Substitutions in a minibinder against precorrin isomerase

The target was precorrin isomerase from Actinomycetota.

Target sequence: MTRVVHPIEQESYRILRSRVDTSHLPPLTRAVVERVIHASADLDYLDETVCQEEHLAAAVRALRAGAPIVADVEMVAAGITARRALCRVREASAGDGLTRSAAAVRLALDEVGPGAVWVVGCAPTALEELIRLDARPALVVGMPVGFVGAAESKEHLRASGLPSVTNRSEKGGSAVAAAAVNALLYAV

Starting binder sequence: HHHHHLTEEELAELLPKFMEDFRDLLEEMRDLAEAKGNDGLTEEMVRRAAKNFAEQVYQVLRTHYYH

This is the structural model for those sequences.
């Protein structure tokens, strides 16, 4: 992978690396953790982020091959700057035991089929629905922020066996989830 | 266009979408809390959600300066 790193970005990473040690991490994991820390200004993500290098490598291959990217809400989609992401929350309605966000997962899955990269930054119920469905994702970035259901949904993601990037606590959010997938897109 | 910062047009397009996201997420949080036996959203829950939302807006808009 060869990319031109803007001088401002180079200095940002120099400052980050002076404050935390990421040199022990595998390359794609390092890229994800560093960009998440950069987006959040929160060094806790060194320990908070949970992912496996092999999941990330497979996701990069999928993204290189054109895998679609789905965001749970518009704010997450807005944070994914390296490629357009699909978001269907505006077209969905709550009902039949599903939240709007969970219904949006179903709409998006019908549209994109298996092999997509899913990016959840805000809605725990979208993450829970994705885990329940047979979506066969290339990767699930599951980093919803919040104090009602978010940490639990991420624990369920870790237990699901799905290829994933997540974190442990109530931390997360739109920029963090977007940063994780942006880090992989820059490796494409 | 060659700016390293958000334009007025981008703000006008993004901010309404973010506000709709916030409203929907508050409703979803209330529904989830009620499913767990709670009586809906407390004032503290709304306050924390609003703070989280404001921080998320800043963090997302920030990506447009350093893209």
């Amino acid at each position: 992978m060869t990319r031109v790193v803007h001088p401002i970005e180079q200095e940002s990473y120099r400052i980050l690396r002076s404050r935390v040690d990421t040199s022990h991490l595998p390359p794609l994991t390092r890229a994800v953790v560093e960009r998440v820390i950069h987006a959040s200004a929160d060094l806790d993500y060194l320990d908070e982020t949970v992912c496996q290098e092999e999941h990330l490598a497979a996701a990069v291959r999928a993204l290189r091959a054109g895998a679609p990217i789905v965001a749970d809400v518009e704010m997450v989609a807005a944070g994914i700057t390296a490629r357009r992401a699909l978001c269907r929350v505006r077209e969905a309605s709550a009902g039949d035991g599903l939240t709007r966000s969970a219904a949006a997962v179903r709409l998006a899955l019908d549209e994109v089929g298996p092999g997509a990269v899913w990016v959840v930054g805000c809605a725990p119920t979208a993450l829970e629905e994705l885990i329940r469905l047979d979506a066969r994702p290339a990767l699930v970035v599951g980093m919803p922020v919040g104090f009602v259901g978010a940490a639990e949904s991420k624990e369920h993601l870790r237990a699901s066996g799905l290829p994933s990037v997540t974190n442990r606590s109530e931390k997360g959010g739109s920029a963090v989830a977007a940063a994780a997938v942006n880090a992989l897109l820059y490796a494409v | 266009h060659h700016h390293h910062h958000l334009t007025e047009e981008e703000l006008a397009e993004l901010l309404p979408k973010f506000m709709e996201d916030f409203r929907d997420l508050l409703e979803e949080m209330r529904d989830l809390a009620e499913a767990k036996g709670n009586d809906g959203l407390t004032e503290e829950m709304v306050r924390r959600a609003a703070k989280n939302f404001a921080e998320q807006v800043y963090q997302v808009l920030r990506t447009h300066y350093y893209h």

All structures and outcomes described here were predicted by computation, and none was measured in an experiment.

The first variant was Phe18Tyr, in the binder's first helix, where the phenyl ring lay against target Met75 and Ala78. It scored far below the starting design. Tyrosine kept both contacts, but binder Met29 and Val60 lost some of theirs. The added hydroxyl may have been hard to accommodate on this nonpolar patch.

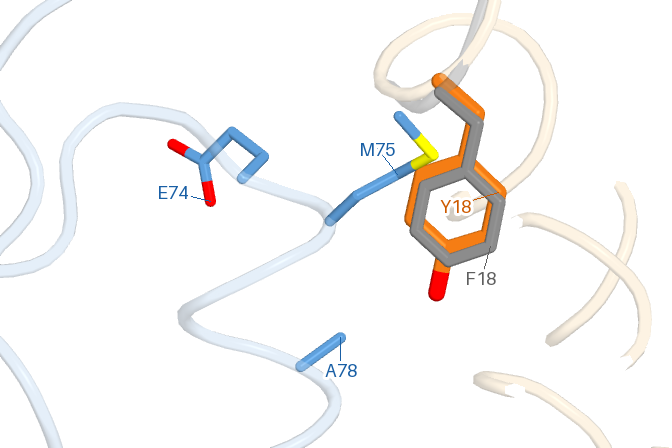
Phe18Tyr, with the old side chain in gray, the new one in orange, and target Glu74, Met75 and Ala78 in blue. The close-ups each come from a single predicted structure, whose polar contacts are dashed; the text follows the consensus of the predictions, so the two can differ.

Val57Ala shortened a residue in the second helix that only grazed target Met75. It was predicted to strengthen binding and became the running best. Alanine settled against Met75, and binder Leu25 and Lys36 reached target Val145 and Val148, although a few other contacts went. The smaller side chain probably let the helix sit closer.

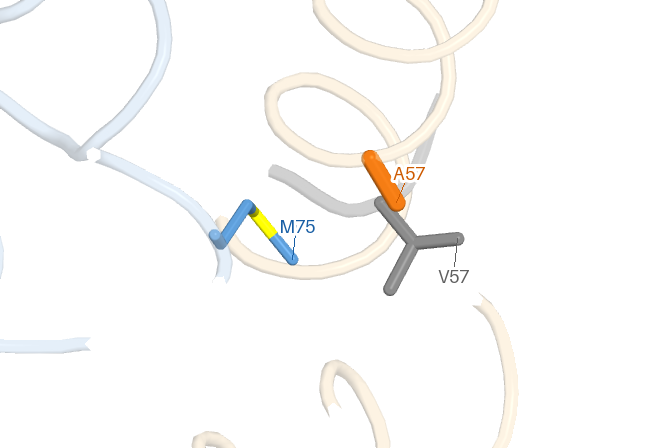
Val57Ala beside target Met75.

Phe53His replaced another second-helix residue, whose ring rested on target Met75. This variant scored below the running best. Histidine still touched Met75, but the contacts gained elsewhere with Ala57 disappeared. A smaller, polar ring was presumably a poorer partner for methionine.

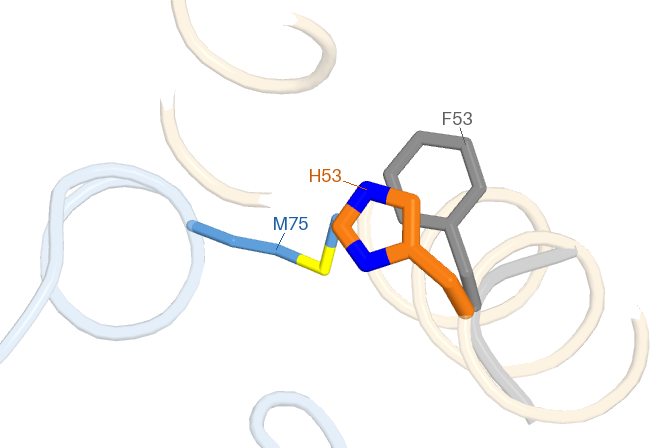
Phe53His with target Met75.

Lys17Asn changed a first-helix lysine that leaned on target Glu74. Predicted binding stayed about the same, and lysine was retained. Asparagine also met Glu74, suggesting that the contact did not need a positive charge.

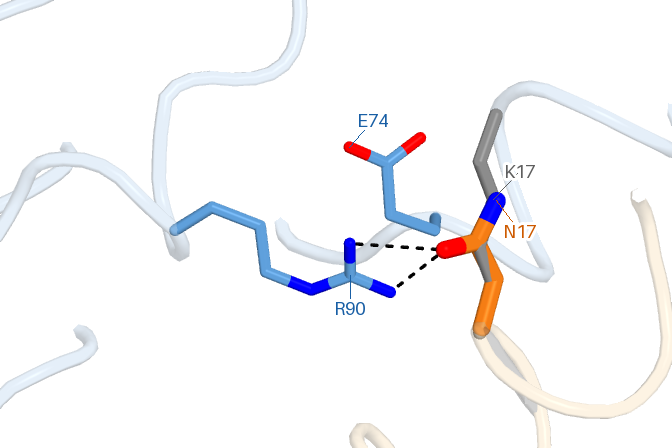
Lys17Asn near target Glu74 and Arg90.

Leu25His and Met29Gln came together in the first helix, where leucine had touched target Cys122 and Val145, and methionine target Gly146 and Phe147. The pair scored above the running best and was carried forward with Ala57. His25 kept the leucine's partners, while Gln29 lay against target Gly146 and Val148 and hydrogen-bonded to the backbone of Phe147 and Val148. An amide satisfying this loop's backbone was a plausible source of the gain, but neither substitution was tried alone.

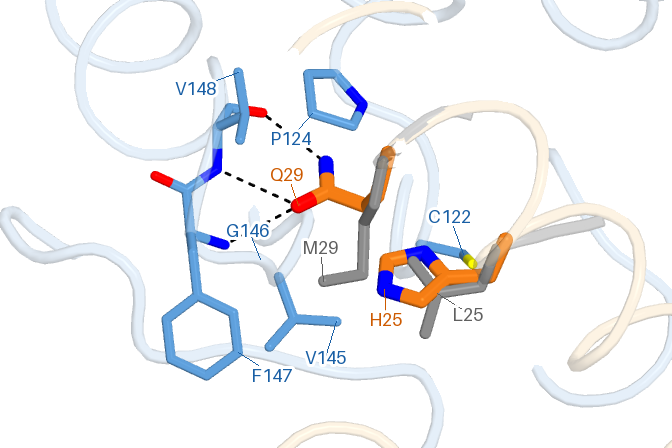
Leu25His and Met29Gln among target Cys122, Val145, Gly146, Phe147 and Val148.

The next variant combined Glu28Arg with Ala49Ser. Binder Glu28 had touched target Thr99 and hydrogen-bonded to Ser101 and Thr125, while Ala49, on the second helix, only brushed target Phe147. There was little predicted change, and neither was kept. Arginine held the Ser101 bond and lay along target Cys122 and Ala123, perhaps making up for the lost contacts. Serine remained at the fringe of Phe147.

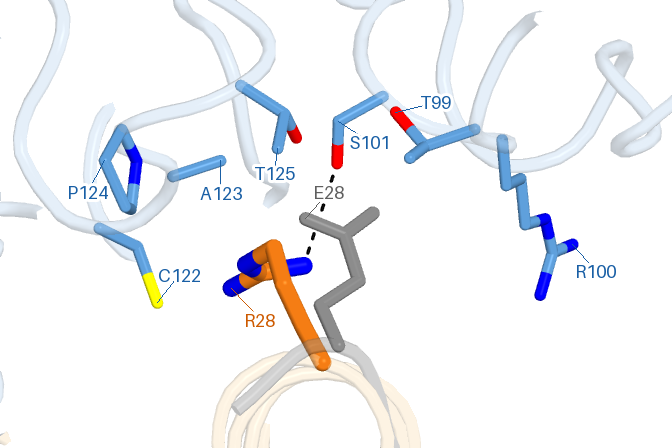
Glu28Arg with target Thr99, Ser101, Cys122, Ala123 and Thr125.

Phe18Gln and Glu20Tyr altered the ring on target Met75 and Ala78 and a nearby glutamate that formed a salt bridge with target Arg90. Together they were predicted to weaken binding greatly. Gln18 kept only Met75, and Tyr20 scarcely reached Arg90. Reduced nonpolar packing, the broken salt bridge or both could have been responsible.

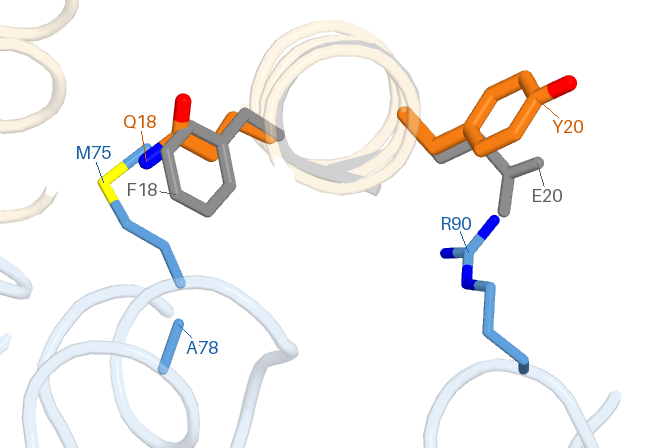
Phe18Gln and Glu20Tyr with target Met75, Ala78 and Arg90.

His67Asp changed the binder's C-terminal residue, which sat against target Thr81. It scored level with the running best and was not adopted. Aspartate kept that contact and added salt bridges to target Arg3 and Arg35 and a hydrogen bond to target Tyr186. At a chain end that was probably mobile and solvated, such pairings may have been worth little.

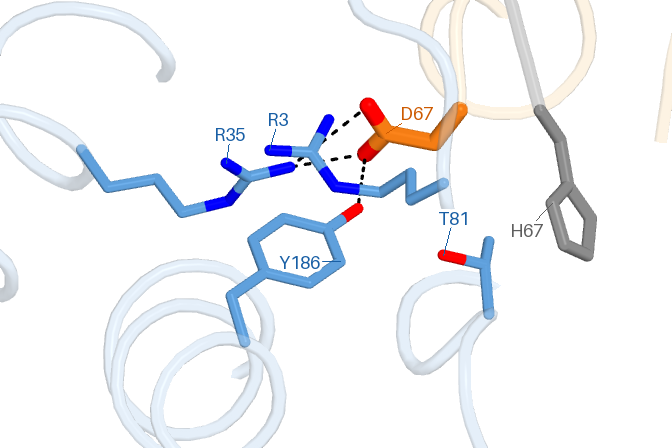
His67Asp among target Arg3, Arg35, Thr81 and Tyr186.

Arg48Glu and Ala49Leu replaced neighbors in the second helix, the arginine lying on target Phe147 and the alanine just skimming it. Predicted binding hardly moved, so the running best stood. Both new side chains contacted Phe147, while binder Arg62 and Tyr66 lost hold of target Glu9. The extra packing was either unimportant or offset by other changes.

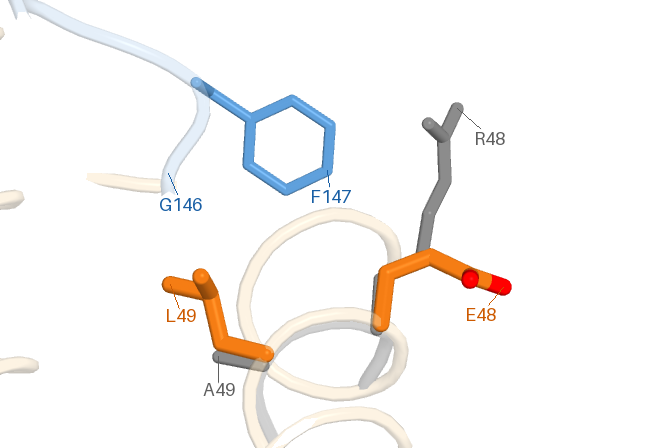
Arg48Glu and Ala49Leu beside target Gly146 and Phe147.

Phe18Gly removed the side chain covering target Met75 and Ala78, and was paired with Arg48Met at target Phe147. The variant scored below the running best. Met48 still met Phe147, but glycine made only glancing contact with Met75. The binder shifted, bringing its Leu14 onto Met75 and Ala78, which may have partly compensated for the missing ring.

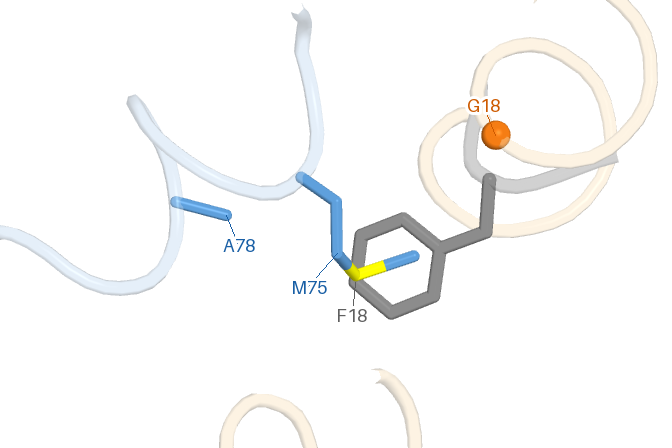
Phe18Gly with target Met75 and Ala78.

Gln59Ala trimmed a second-helix residue that contacted target Ala39 and Ala175. The outcome was essentially unchanged, and glutamine stayed. Alanine hardly reached either partner, so those contacts seemed to contribute little.

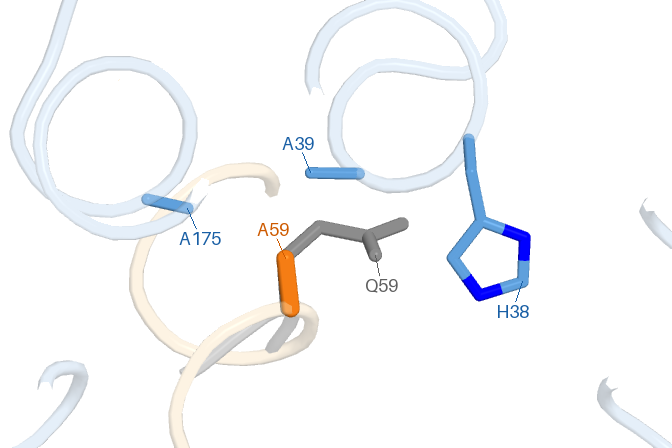
Gln59Ala near target His38, Ala39 and Ala175.

Arg48Glu was then made alone, reversing the charge of the residue lying on target Phe147. It scored about even with the running best and was not kept. Glutamate made the same contact, which suggested that the ring was meeting the side chain's methylene groups and was indifferent to its charge.

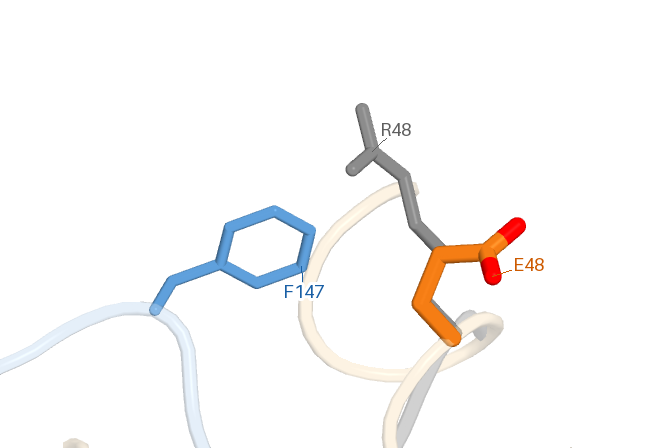
Arg48Glu beside target Phe147.

Phe18Ala and Phe53Ile replaced both binder rings that rested on target Met75, the first of which also covered Ala78. A large weakening of binding was predicted. Ala18 touched only Met75, and Ile53 had no consistent contact with the target. Stripping the aromatic cover from the methionine was the likely cause, though the two effects could not be separated.

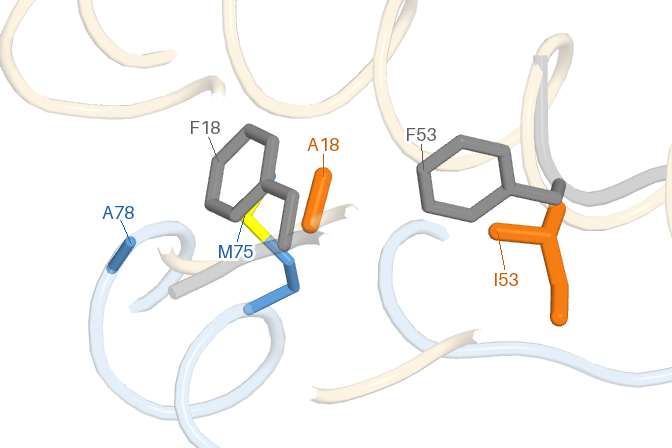
Phe18Ala and Phe53Ile with target Met75 and Ala78.

Phe18Gln returned alongside Arg48Val, changing the residues on target Met75 and Ala78 and on target Phe147, respectively. This pair fell far below the running best. Glutamine again lost Ala78, while valine kept Phe147. Since position 48 had tolerated glutamate, suspicion fell mainly on position 18, although valine's low helix propensity could have contributed.

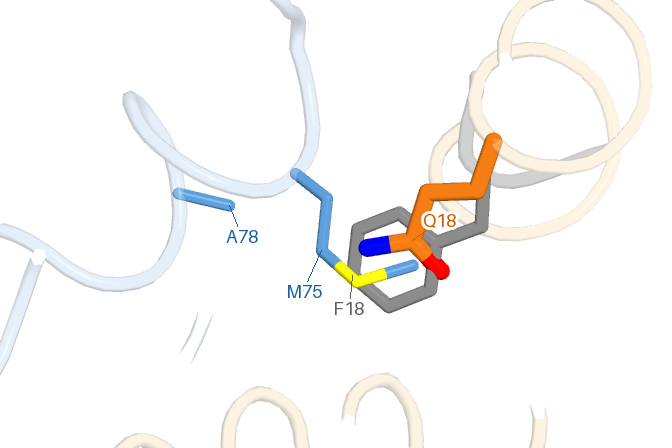
Phe18Gln beside target Met75 and Ala78.

Lys17Leu replaced a lysine that, in the running best, touched target Glu74 and Arg90, close to the arginine's positive charge. The substitution left predicted binding much as it was and was not taken up. Leucine kept both contacts without the charge, so any repulsion had apparently cost little.

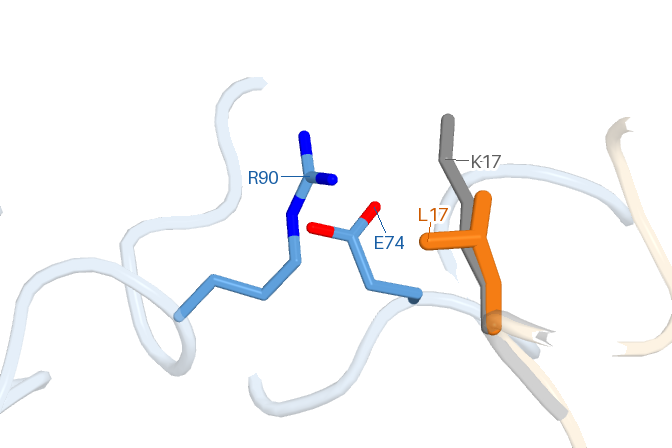
Lys17Leu with target Glu74 and Arg90.

Tyr66Ser, at the end of the second helix, removed a ring that lay across target His6, Ile8 and Glu9. It scored on a par with the running best, which remained in place. Serine found no lasting partner, while binder Glu20 and Asp24 gained contacts with target Arg90. The tyrosine's packing was probably peripheral or easily compensated.

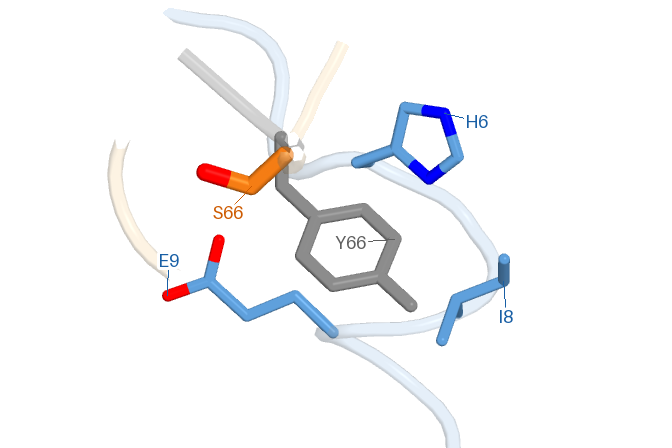
Tyr66Ser near target His6, Ile8 and Glu9.

The best design overall carried Val57Ala, Leu25His and Met29Gln. It scored far above the starting design, and its interface was predicted with confidence.

Final binder sequence: HHHHHLTEEELAELLPKFMEDFRDHLEEQRDLAEAKGNDGLTEEMVRRAAKNFAEQAYQVLRTHYYH

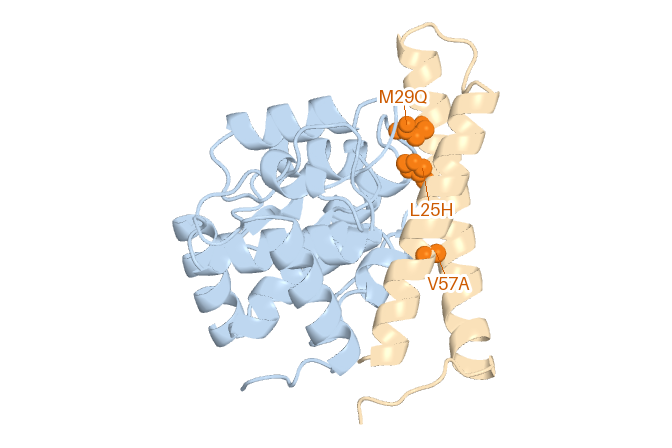
The final complex, with the target in pale blue, the binder in pale orange, and the side chains of binder His25, Gln29 and Ala57 as orange spheres.

Above all, the predictions favored close nonpolar packing around target Met75 and Ala78, with phenylalanine at binder positions 18 and 53 and a small alanine at 57. They also favored His25 and Gln29 as a pair against the target loop from Val145 to Val148, with the glutamine bonding to its backbone. Binder Asp21, Gln56 and His64 made further hydrogen bonds to the target backbone, and Val60 joined the packing on Met75, but these positions were never varied.

Binder positions 17, 28, 48, 49, 59, 66 and 67 accepted the substitutions described as neutral above, and extra salt bridges at the C-terminus brought no predicted gain. What the predictions disfavored was making the rings on target Met75 smaller or more polar: every variant that replaced binder Phe18 or Phe53 scored below the running best, even when the change was as small as an added hydroxyl.